# Swapping side chains on a minibinder against a cupin domain protein

An isoleucine on one of the target's loops sat at the center of this site, offering a binder both a greasy side chain to lean on and a backbone to hydrogen bond with. The target was a cupin domain-containing protein from Frisingicoccus sp., and the binder had 64 residues. All structures and binding effects here were computed, and none was measured.

Target sequence: MAVNIINWDELDWEPIREKMRKKCFNPSGCTIQIAEIEKGHTPGPHKHIYEQIAYILQGECDFYVDGYPYHMTPGTIMAIPPMSEHYIVATSDETVVNLDVFTPVRPEYKQGEIVRKIIKRPEDEE

Starting binder: GKTYSAKAIEVAQAIHREAVKLGLTPKEAMEVIRSLAKANDGELAALYLDVLDIFEETFKGNNQ

This is the structural model for those sequences.
Amino acid sequence: MAVNIINWDELDWEPIREKMRKKCFNPSGCTIQIAEIEKGHTPGPHKHIYEQIAYILQGECDFYVDGYPYHMTPGTIMAIPPMSEHYIVATSDETVVNLDVFTPVRPEYKQGEIVRKIIKRPEDEE
Amino acid sequence: GKTYSAKAIEVAQAIHREAVKLGLTPKEAMEVIRSLAKANDGELAALYLDVLDIFEETFKGNNQ
Repeated sequence: MAVNIINWDELDWEPIREKMRKKCFNPSGCTIQIAEIEKGHTPGPHKHIYEQIAYILQGECDFYVDGYPYHMTPGTIMAIPPMSEHYIVATSDETVVNLDVFTPVRPEYKQGEIVRKIIKRPEDEE
Repeated sequence: GKTYSAKAIEVAQAIHREAVKLGLTPKEAMEVIRSLAKANDGELAALYLDVLDIFEETFKGNNQ
């Protein structure tokens, strides 16, 4: 089985809604998403079967889980239980960069096509 | 909102993992779950109805 490897810059952004966009990476056991959220976005409360790790790389937000706002800054990581209602609210002027991990795999989140090749891969040889 | 038992969540996740491995769509998986609920009664039927509800919530779209 070939190594599944990308650089995020190899993929195009997919809009979620105004001021929110994402990229997805789908290995076999989980789905990883990187999202950019701008202040003033419309919150999207939802819940799903997946346990969700939310990790803040940049900016600040209030992450609501079951109605309670957890304030998150860069380096903050949270595991959201399956079927807990949740949503992010960006609170900083700086773009929030949020990395999510979903387990089990979330196939409805599709990994986009490679639109710019950066990583050298064995299949590129010969 | 509605709270689900740990068992219902674990069964739902197990069924989802297996459905993905077998190439079943969420709709096909929900048909199987619905049949399991109908084939049982009492607590077991209630468990499968909760599993079905979890699938419906997860796959109804706009899951961002």

The binder laid helices 1 and 3 across three target loops: K47 to Y50 (including that isoleucine, I49), P82 and M83, and P104 to E108. Each step was made on the best design so far and compared with it.

## A12V

Binder A12, on helix 1, rested against target I49. The A12V variant's predicted grip was far looser than before. No reliable pose emerged, probably because the space beside I49 fitted a methyl group but not a branched side chain. The swap was dropped.

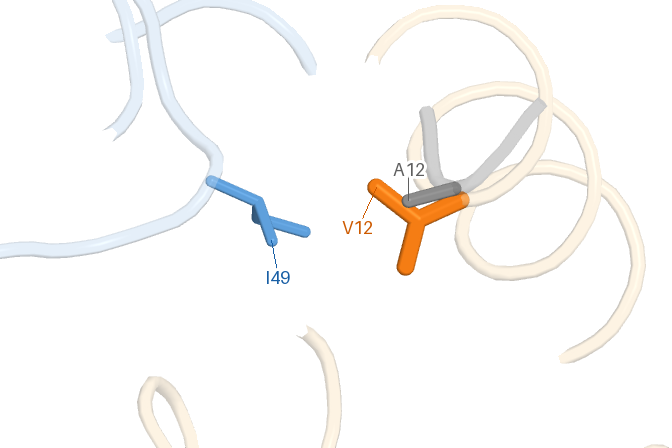
A12V beside target I49, with the old side chain in gray, the new one in orange and target residues in blue. The close-ups each come from a single predicted structure, whose polar contacts are dashed; the text follows the consensus of the predictions, so the two can differ.

## H16N/V20H/T58I/Q64I

Binder H16 touched target Y50, P104 and P107 and hydrogen bonded to the V105 backbone, while binder V20 met V105 and P107. Binder T58 lay along target H48, I49 and Y50, bonding to the I49 backbone, and the tail's Q64 only grazed the target.

With these installed, the design was predicted to be a far inferior binder, and they were discarded. Its placement was uncertain. Isoleucine lacks threonine's hydroxyl and asparagine lacks histidine's ring, so both backbone bonds may have suffered, though no swap could be singled out.

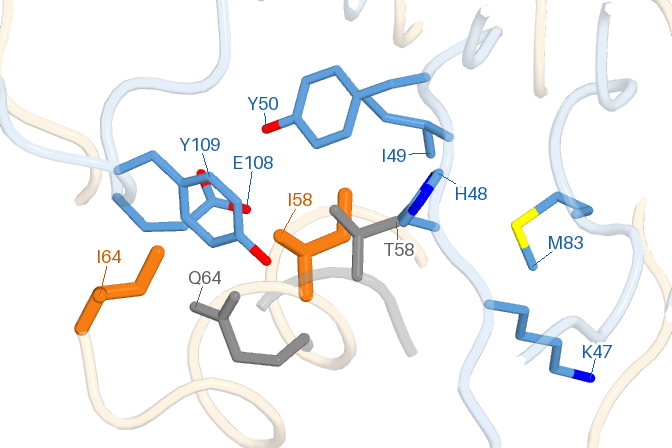
T58I and Q64I, shown with target K47 to Y50, M83, E108 and Y109.

## I9F/V20T

Binder I9 sat against target P82 and M83, and binder V20 against target V105 and P107. The variant was expected to bind far less tightly and was rejected. It had no dependable pose. An oversized ring, a hydroxyl on a nonpolar patch, or both could have been responsible.

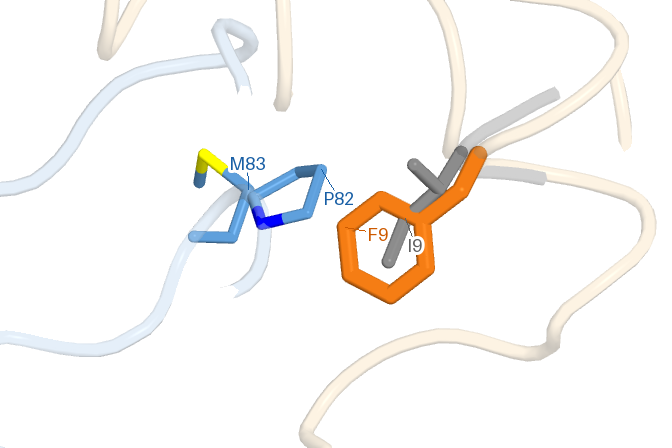
I9F next to target P82 and M83.

## K7E/H16N/D41S/I54Q

Binder K7 and D41 made no lasting contact. Binder H16 bridged target Y50 and the P104 loop, and binder I54, on helix 3, covered target I49 and M83. Predicted binding went down, so none of this was kept. The complex could not be modelled with confidence, but losing the histidine ring and putting an amide on a greasy patch were both plausible costs.

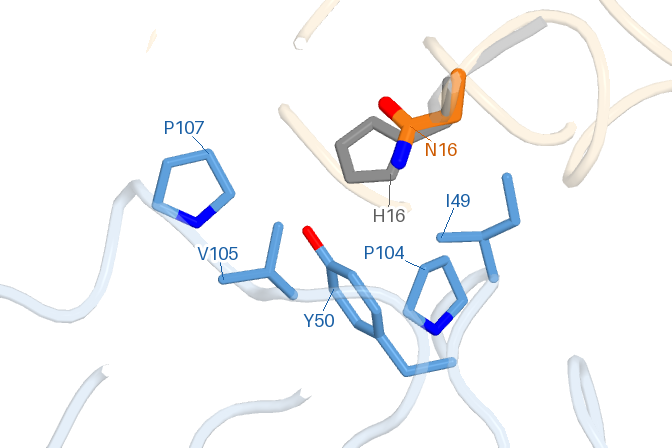
H16N among target I49, Y50, P104, V105 and P107, with the variant laid onto the earlier design's pose.

## I9M/F59M/N62L/N63D

Binder I9 touched target P82 and M83, binder F59 leaned on target E108, and the tail's N62 and N63 brushed target H46. With these swaps made, the design was predicted to bind worse, and the starting binder stayed. No clear pose formed, although the flexible methionines may have fitted less snugly than the residues they replaced.

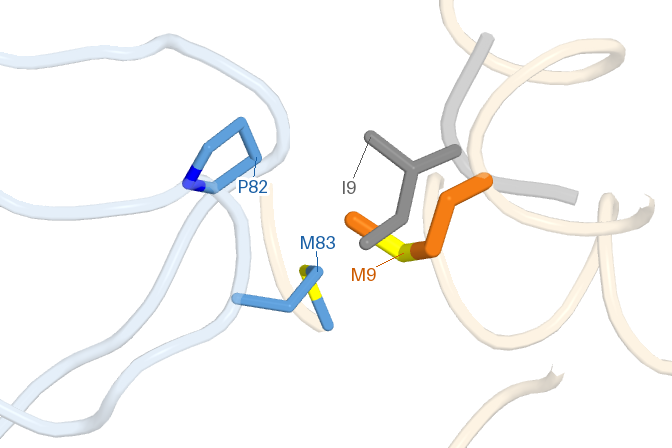
I9M near target P82 and M83.

## R17I/D53E

Binder R17, on helix 1, lay against target P104, while D53, on helix 3, had no stable contact. When the pair was introduced, predicted binding improved, and both were carried forward.

Binder I17 still met P104, and E53 stayed clear of the target. A compact hydrocarbon plausibly suited the proline ring better than a long, charged arginine. However, glutamate also favors helices more than aspartate does, so either swap could have helped.

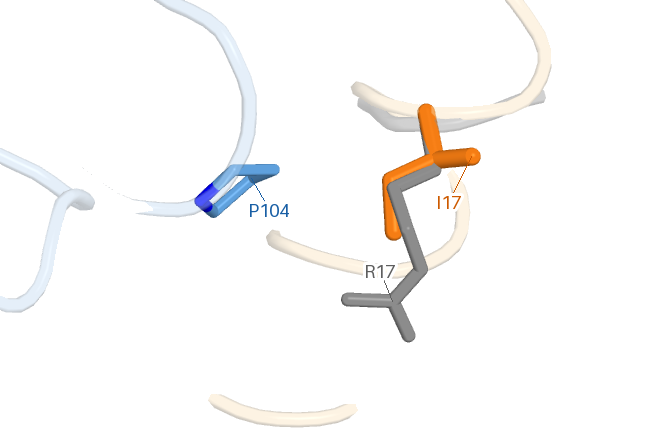
R17I against target P104.

## I9M

Binder I9's contacts with target P82 and M83 were now tested alone. The I9M variant's modelled grip was looser than before, so isoleucine stayed. Methionine reached the same residues, meaning the contacts did not explain the loss. Isoleucine's stiffer, branched shape may simply have fitted better.

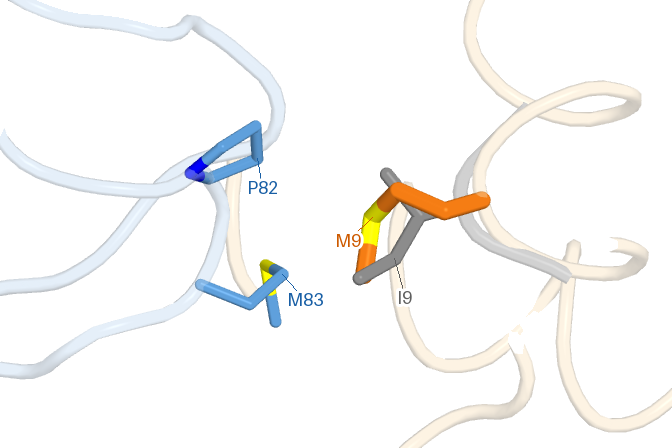
I9M with target P82 and M83.

## I9L/E57Q

Binder I9 touched target P82 and M83, and binder E57, on helix 3, touched target K47 and M83. With I9L/E57Q installed, the design was computed to be an inferior binder and was set aside.

Both new residues kept only M83, although binder F55 gained contact with target I49. Leucine's different branching may have cost the proline contact, and neutral glutamine gave up a likely attraction to K47.

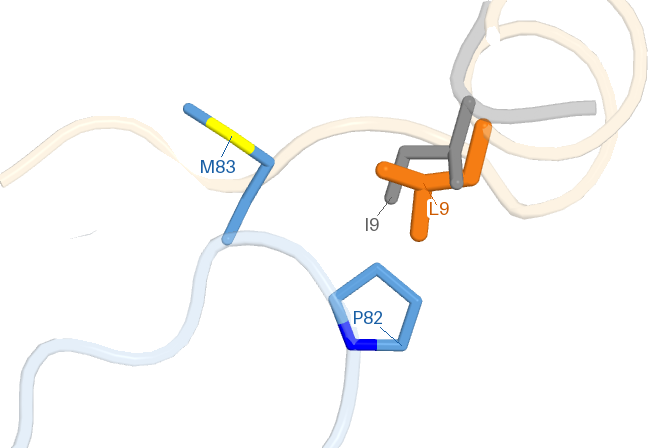
I9L alongside target P82 and M83.

## A12L

Binder A12 presented just a methyl group to target I49. The A12L variant was expected to bind far less tightly, and alanine stayed. No trustworthy pose was found. Leucine suits helices well, so its failure alongside valine's pointed to crowding more than to helix preference.

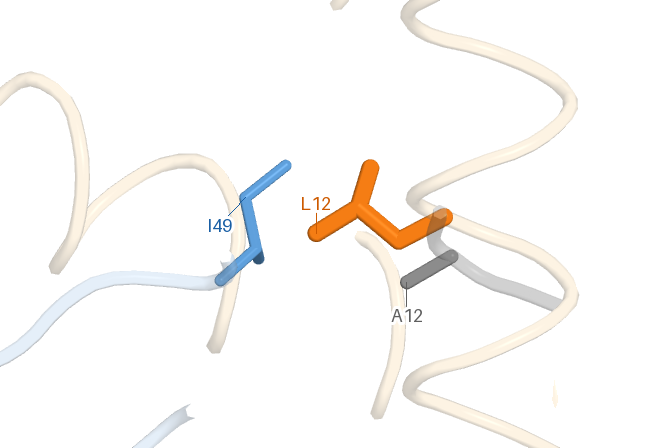
A12L facing target I49.

## K2Q/A12V/F55R/F59Q

Binder K2 grazed target K47, binder A12 and, more lightly, F55 touched target I49, and binder F59 met target E108. Predicted binding fell steeply, and the set was dropped. The pose was unresolved. A12V had been very costly alone, so little could be learned about its companions.

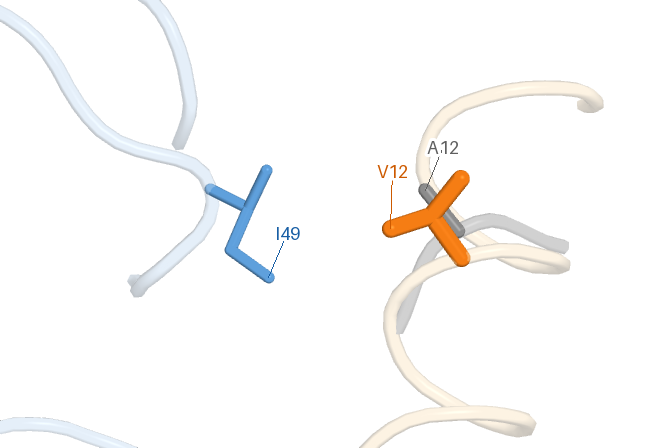
A12V close to target I49.

## Q13K/F55Y/E57K/F59L

Binder Q13, on helix 1, hydrogen bonded to the target I49 backbone and touched I49 and P104. On helix 3, F55 brushed target I49, E57 met target K47 and M83, and F59 met target E108.

With these made, the design was predicted to bind far worse, and they were abandoned. No convincing complex formed. Possible causes included losing the glutamine amide and placing a positive charge beside target K47.

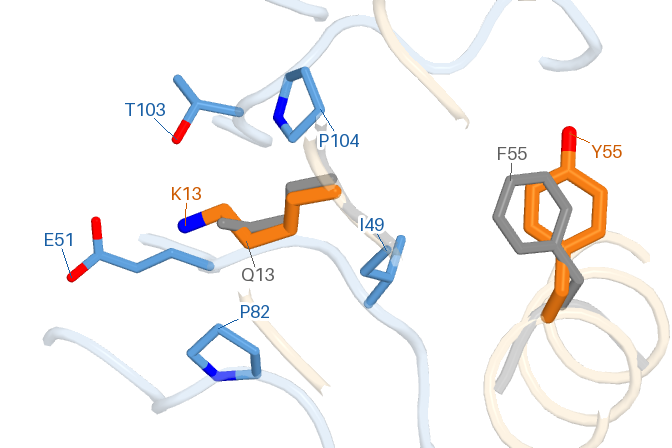
Q13K and F55Y among target I49, E51, P82, T103 and P104.

## A12I

Binder A12 was still nestled against target I49. When A12I was introduced, predicted binding weakened greatly, and the swap was rejected. Again the binder could not be placed reliably. Valine, leucine and isoleucine had each fared badly alone, suggesting too little room for extra hydrocarbon.

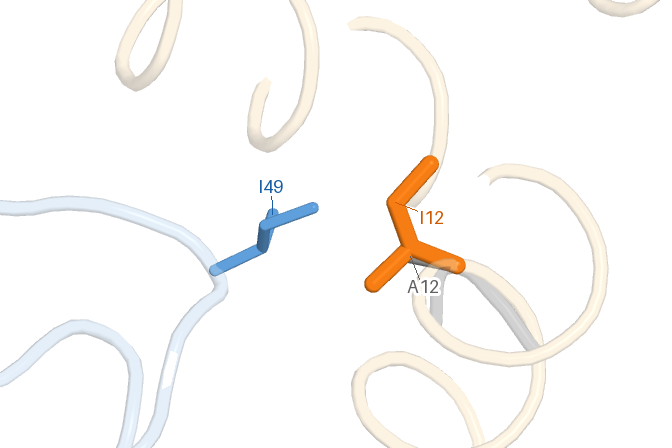
A12I adjoining target I49.

## Q13N/F59K

Binder Q13 reached the target I49 backbone, and binder F59 rested on target E108. The variant's computed grip was far looser than before, so neither swap stayed. It lacked a credible pose. Asparagine may have been too short for the backbone bond, and any attraction between lysine and E108 did not rescue the pair.

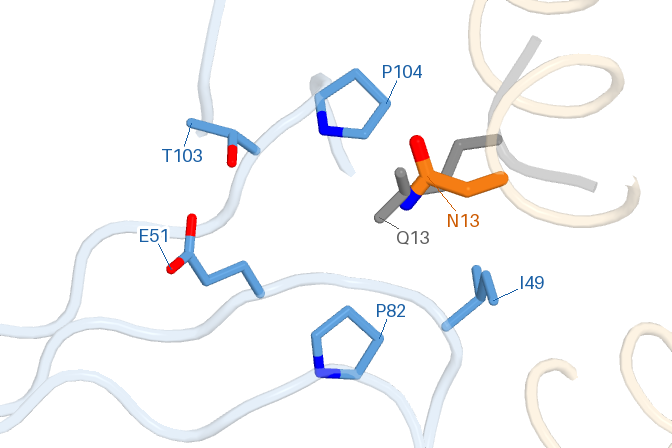
Q13N amid target I49, E51, P82, T103 and P104.

## Y4E/F55N

Binder Y4, in the N-terminal loop, covered target M83, and binder F55 skimmed target I49. With Y4E/F55N installed, the design was predicted to be a far inferior binder and was discarded. Its position on the target was unclear. Replacing aromatic rings with polar groups may have stripped nonpolar cover from the interface or loosened the binder's own fold.

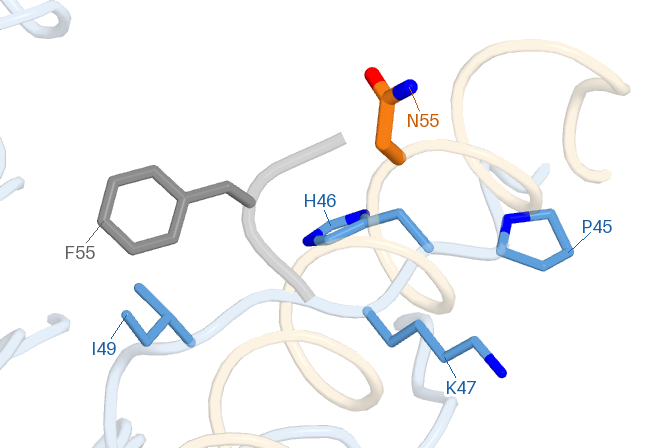
F55N near target P45, H46, K47 and I49, with the variant laid onto the earlier design's pose.

## I54M

Binder I54 touched target I49 and M83. The I54M variant was expected to bind more tightly, and it became the best design so far.

Binder M54 kept M83 but not I49. Binder H16 and F55 gained contact with I49, while A12 and Q13 stopped packing against it and I9 lost M83. An unbranched but still nonpolar side chain apparently let the helices settle differently around I49.

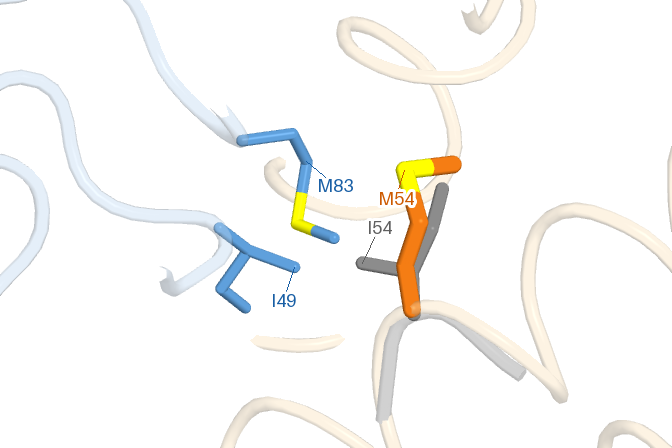
I54M with target I49 and M83.

## I17R/M54Q/E56K/N62D

Binder I17 touched target P104, and binder M54 touched target M83. Binder E56 had no persistent contact, and N62 grazed target E108. Predicted binding dropped sharply, and the set was not kept. No firm pose emerged. Two nonpolar contacts had turned polar at once, a likely cause that this step could not isolate.

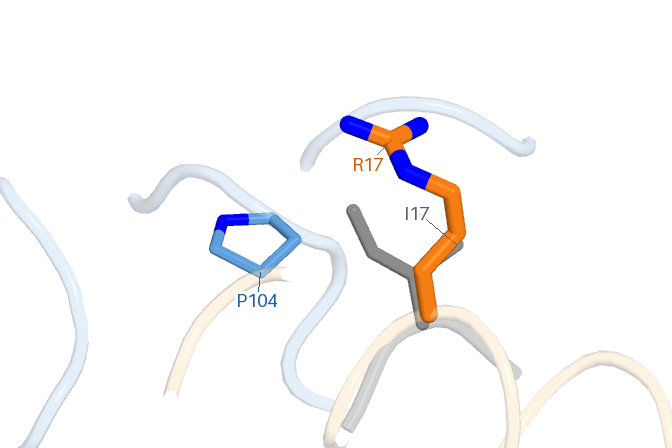
I17R by target P104, with the variant laid onto the earlier design's pose.

## Q13I/V20I/E57Y/Q64W

Binder Q13 bonded to the target I49 backbone and touched P104. Binder V20 met target V105 and P107, binder E57 met target K47 and M83, and binder Q64 brushed target R17, P45 and H46. With these made, the design was predicted to bind worse, and they were dropped.

Binder W64 spread over target I16, M20, Q33 and A35 and hydrogen bonded to target R17, Q33 and Y109, while binder Y57 kept K47 and M83. However, binder I13 lost the backbone bond, F55 lost I49, and I20 lost P107, which binder H16 picked up. The tail's new contacts seemingly could not offset the changes at the center.

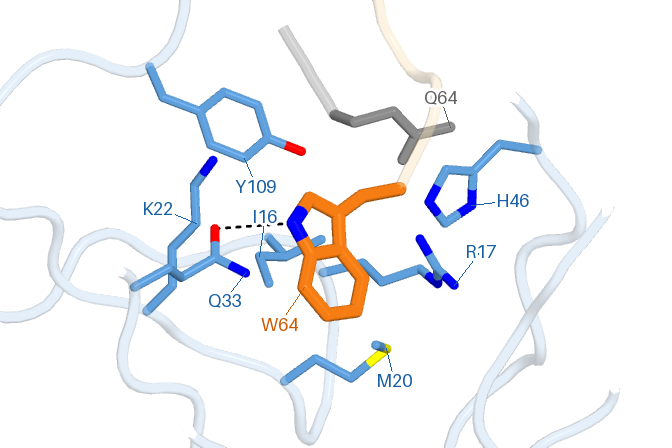
Q64W among target I16, R17, M20, K22, Q33, H46 and Y109.

## G1S/K7E/A45K/N62D

Binder G1, K7 and A45 had no regular contact, and binder N62 grazed target E108. When these swaps were introduced, predicted binding improved, and all were kept.

Binder S1 just reached target K47, and the others made no lasting contact, so the interface offered little explanation. Surface charge or helix stability may have contributed.

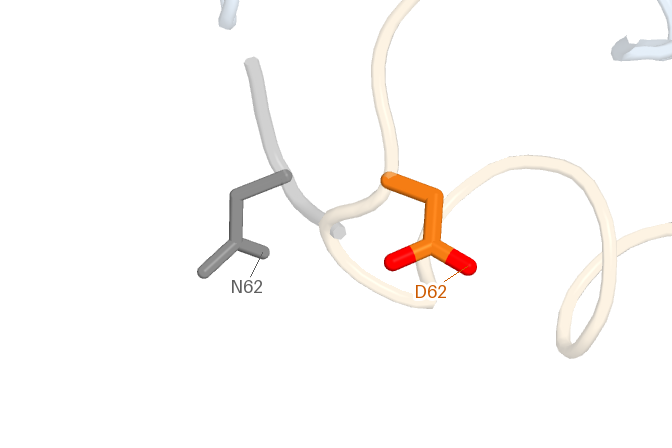
N62D, with the old binder laid onto the new pose and no target residue close enough to draw.

## The resulting binder

The best design overall carried G1S/K7E/R17I/A45K/D53E/I54M/N62D. It was predicted to bind far better than the start, with a confidently modelled interface.

Final binder: SKTYSAEAIEVAQAIHIEAVKLGLTPKEAMEVIRSLAKANDGELKALYLDVLEMFEETFKGDNQ

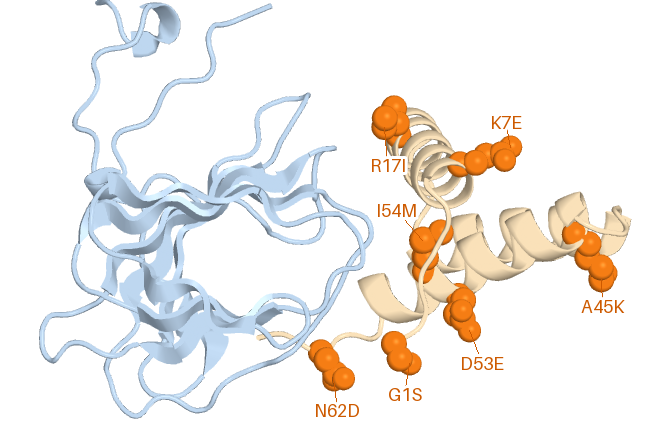
The final complex, with the target in pale blue, the binder in pale orange and side chains that differ from the start as orange spheres.

## What this target wants

The predictions favored a close fit around target I49, with binder Q13 and T58 hydrogen bonding to its backbone and binder H16 to that of target V105. Every variant that altered these binder residues lost predicted binding, though always with other swaps present.

Nonpolar packing surrounded those bonds. Binder M54 and F55 met target I49, binder Y4 and M54 covered target M83, and binder I9, I17 and V20 met target P82, P104 and P107, respectively. At the edges, acidic binder E57 sat by target K47, and aromatic F59 rested on target E108.

Single swaps gave the firmest guidance: the predictions favored alanine at binder position 12, isoleucine over methionine at 9, and methionine over isoleucine at 54. They argued strongly against bulk at 12 and, more tentatively, against polar replacements at the nonpolar contacts or trading a central hydrogen bond for extra contacts at the tail.